Mutations in a nanobody directed at a hydrogenase maturation protease

The target is a hydrogenase maturation protease from Alphaproteobacteria.

Target sequence: MLLIGYGNPGRGDDGLGPAFSETMAAKGLPSWEIDTDYQLVAEHAFDVSQHDLVVFADAEIGASVPYSFREIKPGAQEVLGSHSLVPETVLALCQTLYGAEPRAYVLGISGKDFGEVKEGLSAEAQANLAEAEGFFLDWAGKLSACTA

Starting nanobody, numbered sequentially along the chain: QVQLVESGGGSVQAGGSLRLSCAASGQLSNIILFGWFRQAPGKEREGVAALLTSDGSAYYADSVKGRFTVSLDNAKNTVYLQMNSLKPEDTALYYCAARDPSLGSSSGGFGMHYWGQGTQVTVSA

In silico complex, binder last:
Amino acid sequence: MLLIGYGNPGRGDDGLGPAFSETMAAKGLPSWEIDTDYQLVAEHAFDVSQHDLVVFADAEIGASVPYSFREIKPGAQEVLGSHSLVPETVLALCQTLYGAEPRAYVLGISGKDFGEVKEGLSAEAQANLAEAEGFFLDWAGKLSACTA
Amino acid sequence: QVQLVESGGGSVQAGGSLRLSCAASGQLSNIILFGWFRQAPGKEREGVAALLTSDGSAYYADSVKGRFTVSLDNAKNTVYLQMNSLKPEDTALYYCAARDPSLGSSSGGFGMHYWGQGTQVTVSA
């Protein structure tokens, strides 16, 4: 299984994805490869193609508090001229270039403070992060128990 | 409905070049990605290149990086595959394909909804 936490730690709550994936890496989860990046790029499509399941973790403005968790399908890139990809586009490239069809999820962690160049999470984002960490550990644990 | 018509295939010696064309017609507004694929005799079909329609970004399989270039002419609705430094291993039937996510998961293995008929590329040693 693959976990990719992405976002910019220098932009307040946009650091939620990296903070999540770094915490999960420190716990040493068996059967999980864990990557932390500033943004999604096309090279992620190869890494995704090597796994049966992928979770993309990032910050979401205005999302359900404390987090949202959803299965996704390959889809459109909505932002013209953007150098970053969305998870659905990474999946589309994964299928196109490598023929792989992993199960994919987005864990969106609620945050509010993305606009300033600063490091550190808001107090609300830290609380939401803790809830998302608890959820993921429980979900990933149950996933391993149900794969028989 | 979308129609894709490939052209530009042929025979060439190793080290040579070819340019494939894929003329797209029909209702293209929902197409998010064009792909080039190839199938050599006795092998499975494989992805060669992808082009995102949103910004024209291009992506390549490792076996063709630096040798092949994909591009889109929006005025002609034509996707090109420029193939340089061709090798005998590039010999295959080449397909153009397009992805329309509004149609759901109707294709096998590659997520493509529309396919051309293919154009043959033969590279002799």

All structures and changes in binding described here are computed predictions, not measurements.

1. The first round makes S54->K in the binder's CDR2, where the serine only grazes target Q77 and L80. Predicted binding is essentially unchanged, and the starting design remains the running best. The lysine rests against target V79, a contact that appears to bring little net benefit.

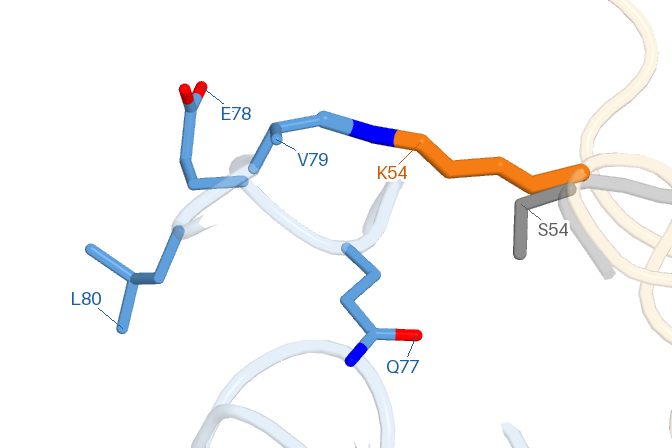
Binder mutation S54->K, with the old side chain in gray, the new one in orange and target Q77, E78, V79 and L80 in blue. Dashes in these pictures mark polar contacts in a single prediction; some don't hold up in repeat predictions, and the text doesn't count them.

2. L52->P and S54->R alter two lightly engaged CDR2 residues, the leucine near target T89 and the serine near target Q77 and L80. The variant ranks lower and cannot be placed reliably on the target. Proline may distort the loop, although its effect cannot be separated from the arginine's.

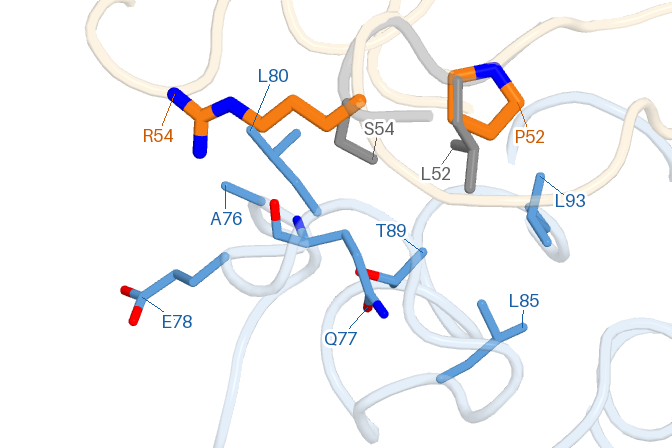
L52->P and S54->R overlaid on the earlier pose, near target Q77, L80 and T89.

3. The same two binder residues, with their faint contacts, undergo L52->Y and S54->N. Predicted binding is weaker, so the starting design stands. The binding geometry is uncertain, leaving no contacts to explain the result.

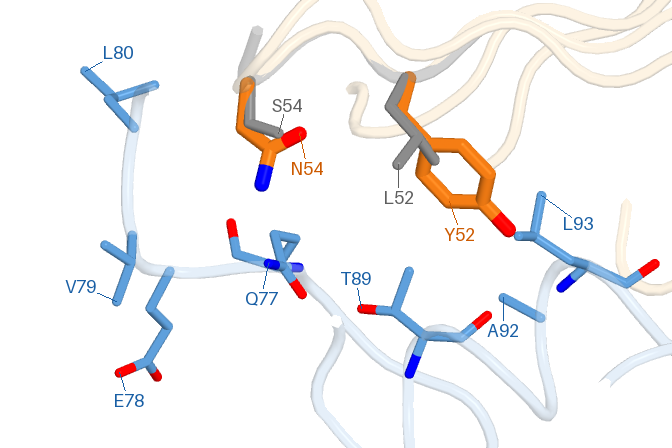
L52->Y and S54->N overlaid on the earlier pose, near target Q77, L80 and T89.

4. L52->F replaces the leucine that brushes target T89, while H113->N replaces a CDR3 histidine with no consistent target contact. This design ranks far higher and becomes the running best. F52 lies against target A76 in a loop and T89, A92 and L93 in a helix, and binder R99 gains contact with target P74. The ring probably fills a largely nonpolar space between loop and helix. N113 makes no lasting contact, so F52 is the likelier cause, though this round does not isolate it.

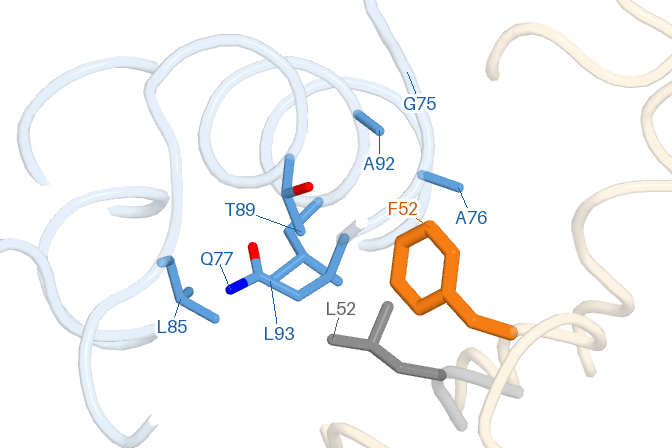
L52->F among target A76, T89, A92 and L93.

5. F52->I changes the ring lying between target A76 and the helix, and F110->T changes a CDR3 ring that touches target T96 and G99. The pair is predicted to be severely damaging. No dependable complex emerges, plausibly because short, branched side chains cannot cover the same surface as the rings.

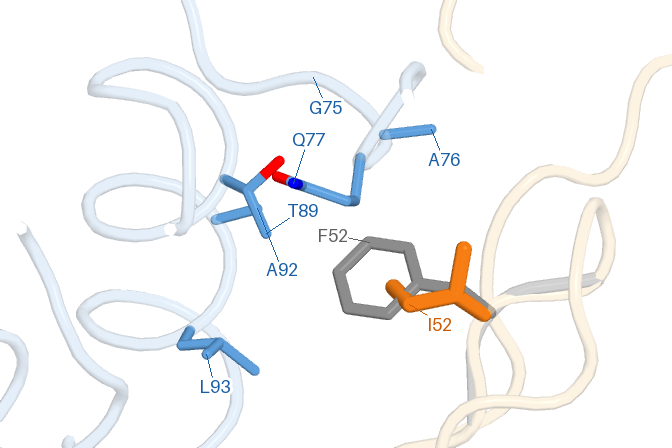
F52->I overlaid on the earlier pose, with target A76, T89, A92 and L93.

6. I32->L alters a CDR1 residue resting on target G75, and S106->N a CDR3 residue that just reaches target E101. The variant ranks lower than the running best. L32 still meets target G75, but N106 has no stable partner. Binder F52 also loses target A76 and A92, and binder R99 loses target P74, suggesting that the mutations disturb how the wider interface is seated.

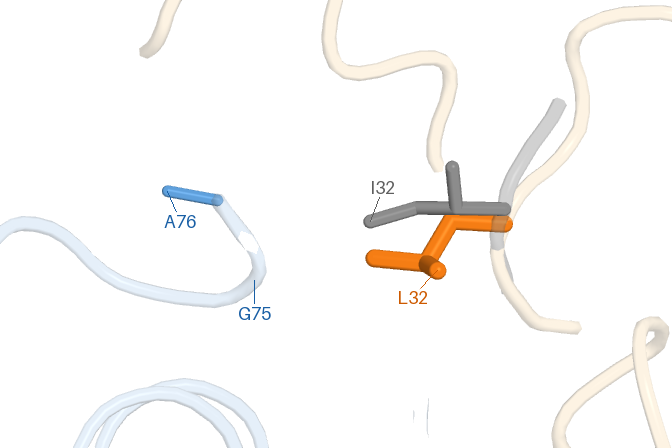
I32->L beside target G75 and A76.

7. F52->Y and Y59->I change two CDR2 aromatics, the first contacting target A76, T89, A92 and L93, the second target A42, L85 and L93. Predicted binding is much weaker, with no trustworthy placement of the binder. Burying a hydroxyl at position 52 could be costly, as could removing the broad ring at 59 from its hydrophobic patch.

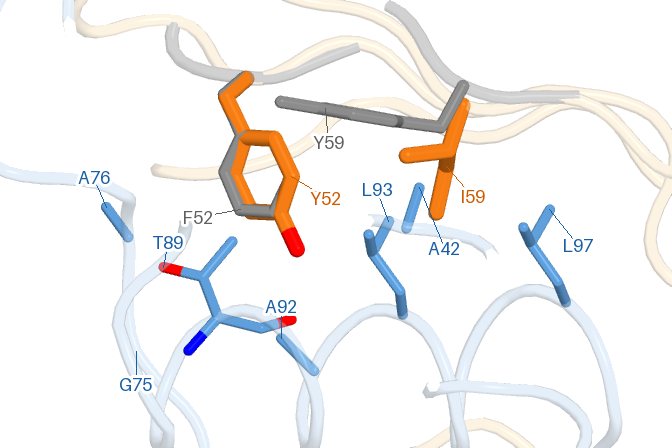
F52->Y and Y59->I overlaid on the earlier pose, with target A42, A76, T89 and L93.

8. F52->L restores leucine where the ring spans the target's loop and helix, and F110->G removes the side chain touching target T96 and G99. The design ranks far lower. Its orientation is unresolved, and the loss of nonpolar surface at either position may be responsible.

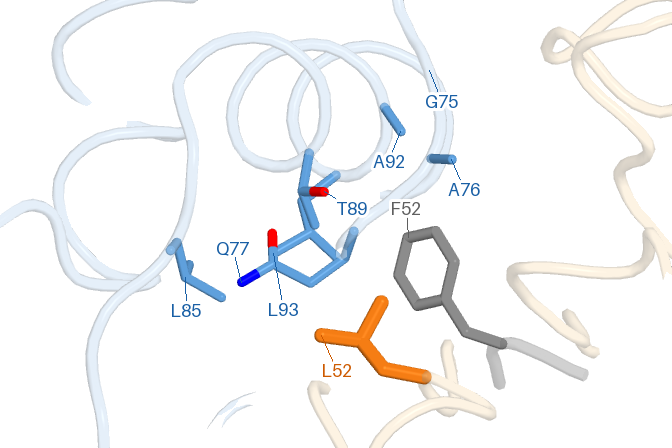
F52->L with target A76, T89, A92 and L93.

9. L33->R in CDR1 replaces a leucine in marginal contact with target T96, and F110->Y adds a hydroxyl to the ring against target T96 and G99. Together they are predicted to be highly damaging, and the complex is poorly defined. A long, charged arginine may be hard to accommodate so near the helix, but the tyrosine could also contribute.

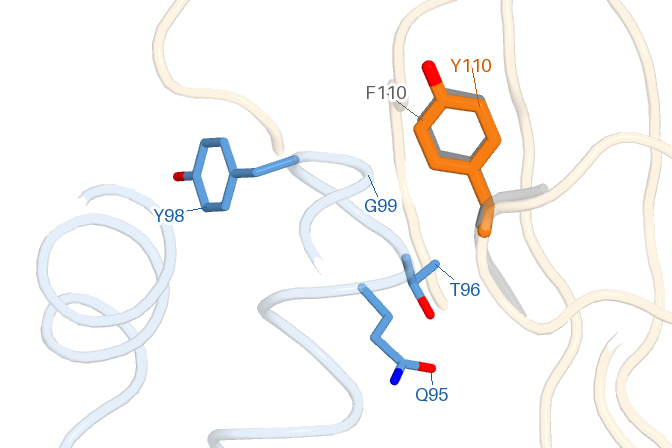
F110->Y overlaid on the earlier pose, near target Q95, T96, Y98 and G99.

10. A50->Q and G111->S enlarge two small binder residues, a CDR2 alanine set against target T96 and a CDR3 glycine that skims target Q95. Predicted binding becomes far weaker. There is no reliable structure to interpret, although crowding against this end of the helix is a reasonable guess.

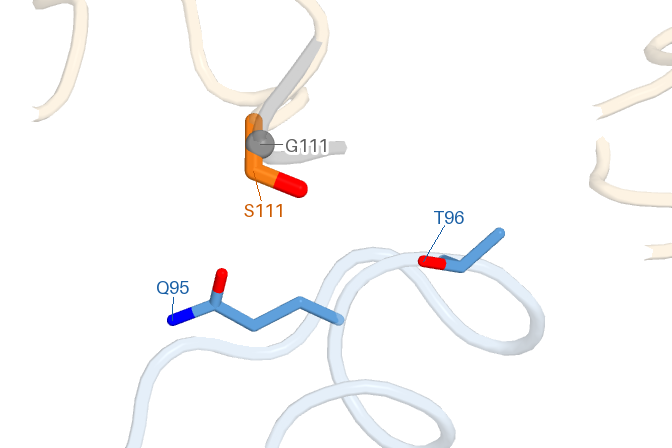
G111->S overlaid on the earlier pose, beside target Q95 and T96.

11. I32->V shortens the side chain touching target G75, and R99->W replaces a CDR3 arginine that contacts target P74 and hydrogen-bonds to target Q95. The combination is predicted to be advantageous and is carried forward as the running best. V32 now meets target A76, while W99 covers target P74, G75 and A92. A flat indole probably suits this proline, glycine and alanine surface well enough to offset the lost hydrogen bond, but the valine may share the credit.

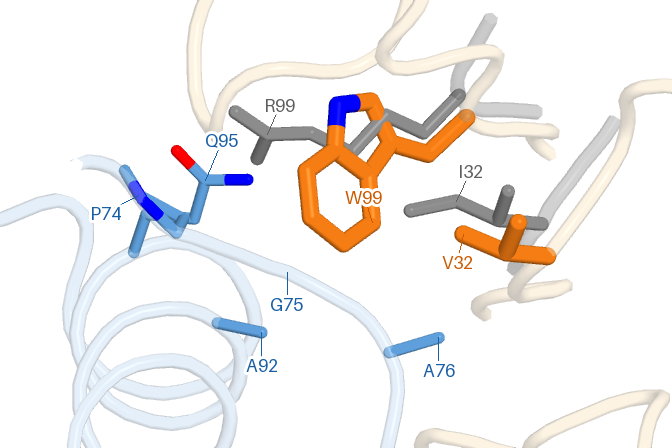
R99->W and I32->V with target P74, G75, A76, A92 and Q95.

12. F52->L is now made alone, replacing the ring that contacts target A76, T89, A92 and L93. The variant ranks lower, so phenylalanine stays. Leucine retains only a glancing contact with target T89, and a new contact between binder L33 and target T96 does not compensate. This isolates the value of F52 and supports the inference that its ring bridges a gap that leucine cannot fill.

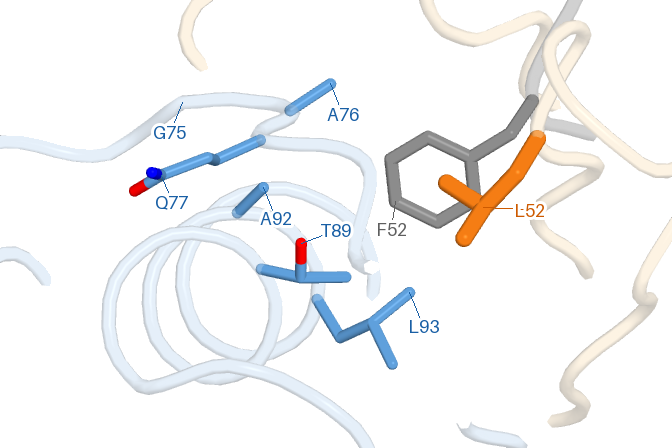
F52->L beside target A76, T89, A92 and L93.

13. D55->S replaces a CDR2 aspartate lying against target L80. Predicted binding is stronger, making this the running best. S55 hydrogen-bonds to target E78, and binder F110 gains contact with target Y98. The likely explanation is that a negative charge near the glutamate has given way to a small hydrogen-bond donor.

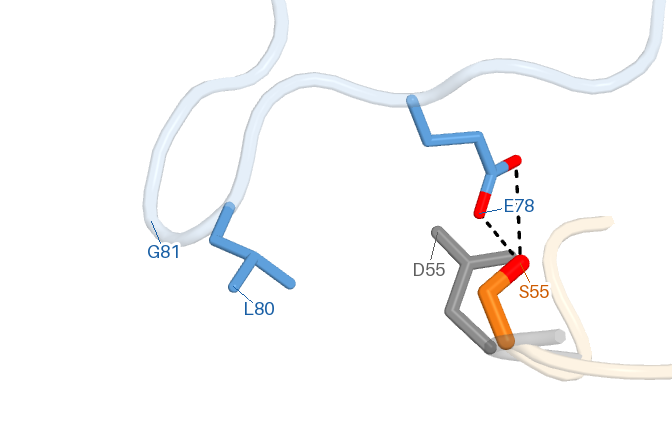
D55->S near target E78, L80 and G81.

14. A50->G removes the methyl group touching target T96, and S55->I replaces the serine bonded to target E78. The result ranks far lower and has no well-defined binding mode. Isoleucine's side chain cannot keep the hydrogen bond, and glycine may leave a gap or loosen the backbone; either could account for the decline.

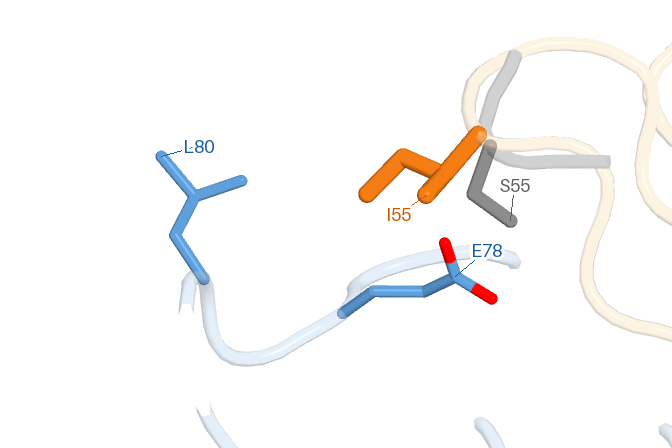
S55->I overlaid on the earlier pose, with target E78 and L80.

15. S55->F and S57->D change two CDR2 serines, the first hydrogen-bonded to target E78 and the second only just within its reach. Much weaker binding is predicted, and the binder's position is uncertain. The pair removes a donor and puts an acid near the glutamate, both plausibly unfavorable.

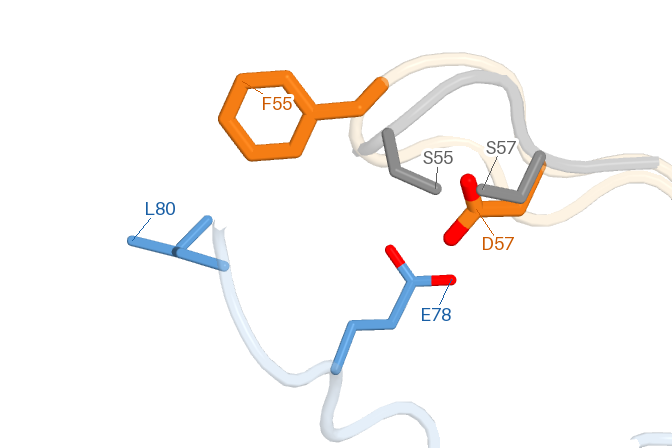
S55->F and S57->D overlaid on the earlier pose, with target E78 and L80.

16. F52->M replaces the ring that by now touches target A76, E78, T89, A92 and L93. This single mutation is predicted to be severely damaging, and no convincing arrangement is found. Hydrophobicity alone seems insufficient here, as methionine, like leucine and isoleucine, lacks a rigid, flat face.

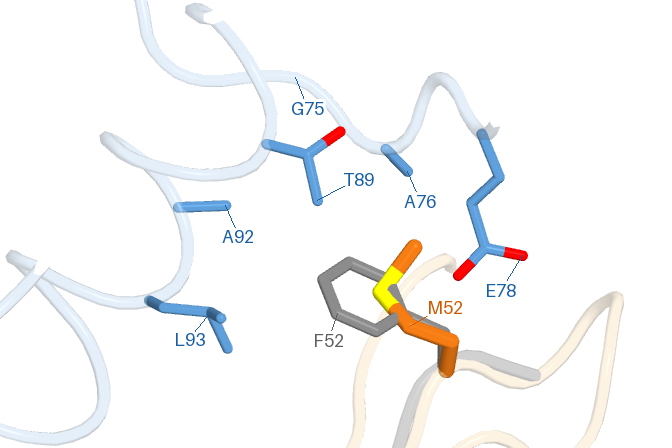
F52->M overlaid on the earlier pose, among target A76, E78, T89, A92 and L93.

17. F110->H changes the CDR3 ring that rests against target Q95, Y98 and G99. The mutation is predicted to be tolerated, ranking about level with the running best, which is retained. H110 hydrogen-bonds to the backbone of target Q95, T96 and G99 and sits against the latter two. Binder G47 also gains a main-chain hydrogen bond with target L97. These polar contacts may roughly balance the loss of a more hydrophobic ring.

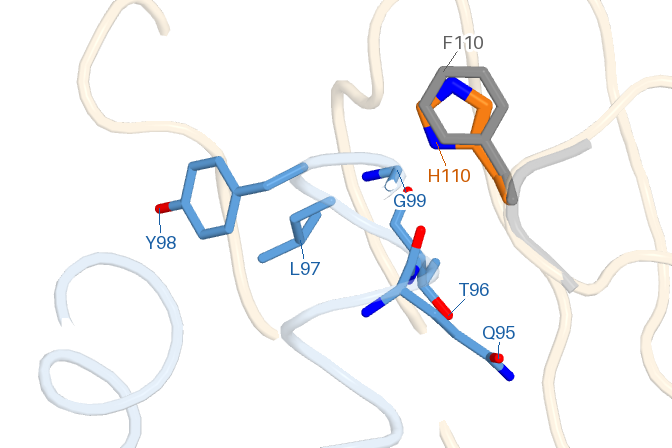
F110->H with target Q95, T96, L97, Y98 and G99.

The best design overall comes from round 13 and carries I32->V, L52->F, D55->S, R99->W and H113->N. It ranks far higher than the starting nanobody, and its interface is predicted with confidence.

Final sequence: QVQLVESGGGSVQAGGSLRLSCAASGQLSNIVLFGWFRQAPGKEREGVAALFTSSGSAYYADSVKGRFTVSLDNAKNTVYLQMNSLKPEDTALYYCAAWDPSLGSSSGGFGMNYWGQGTQVTVSA

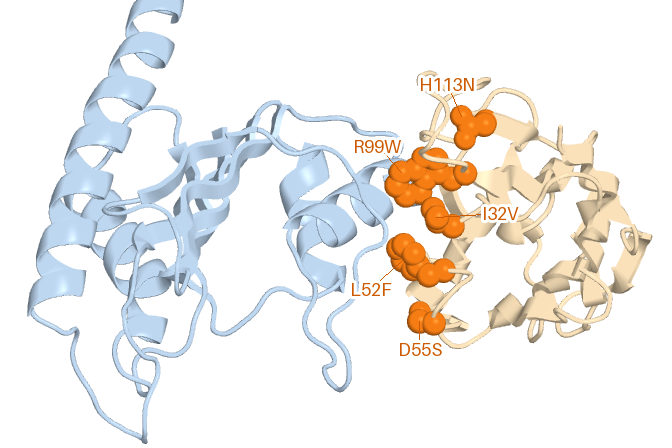
The whole final complex, with the target in pale blue, the binder in pale orange and side chains that differ from the start as orange spheres.

The predictions favor a binder that covers the target's helical surface from T89 to Y98 together with the neighboring loop from P74 to E78. The clearest preference is for phenylalanine at binder position 52, which spans both. Leucine and methionine each rank lower there, as does every paired mutation involving proline, isoleucine or tyrosine. At binder position 55, a small, neutral hydrogen-bond donor for target E78 is favored over an acid. Binder W99 and V32 are favored as a pair, laying nonpolar surface over target P74, G75, A76 and A92.

Around these positions, binder F37, A50 and M112 contact target T96, binder Y59 covers target A42 and L93, and binder K65 forms a salt bridge with target E43, although none of these is tested alone. Binder position 110 accepts either phenylalanine or histidine at the end of the helix, and position 54 tolerates lysine.

The remaining cautions rest on paired mutations and are less certain. On the binder, the predictions disfavor losing the ring at 59 or 110, changing the size of the small residues at 50 and 111, placing a bulky hydrophobic residue at 55, and introducing arginine at 33 or an acid at 57.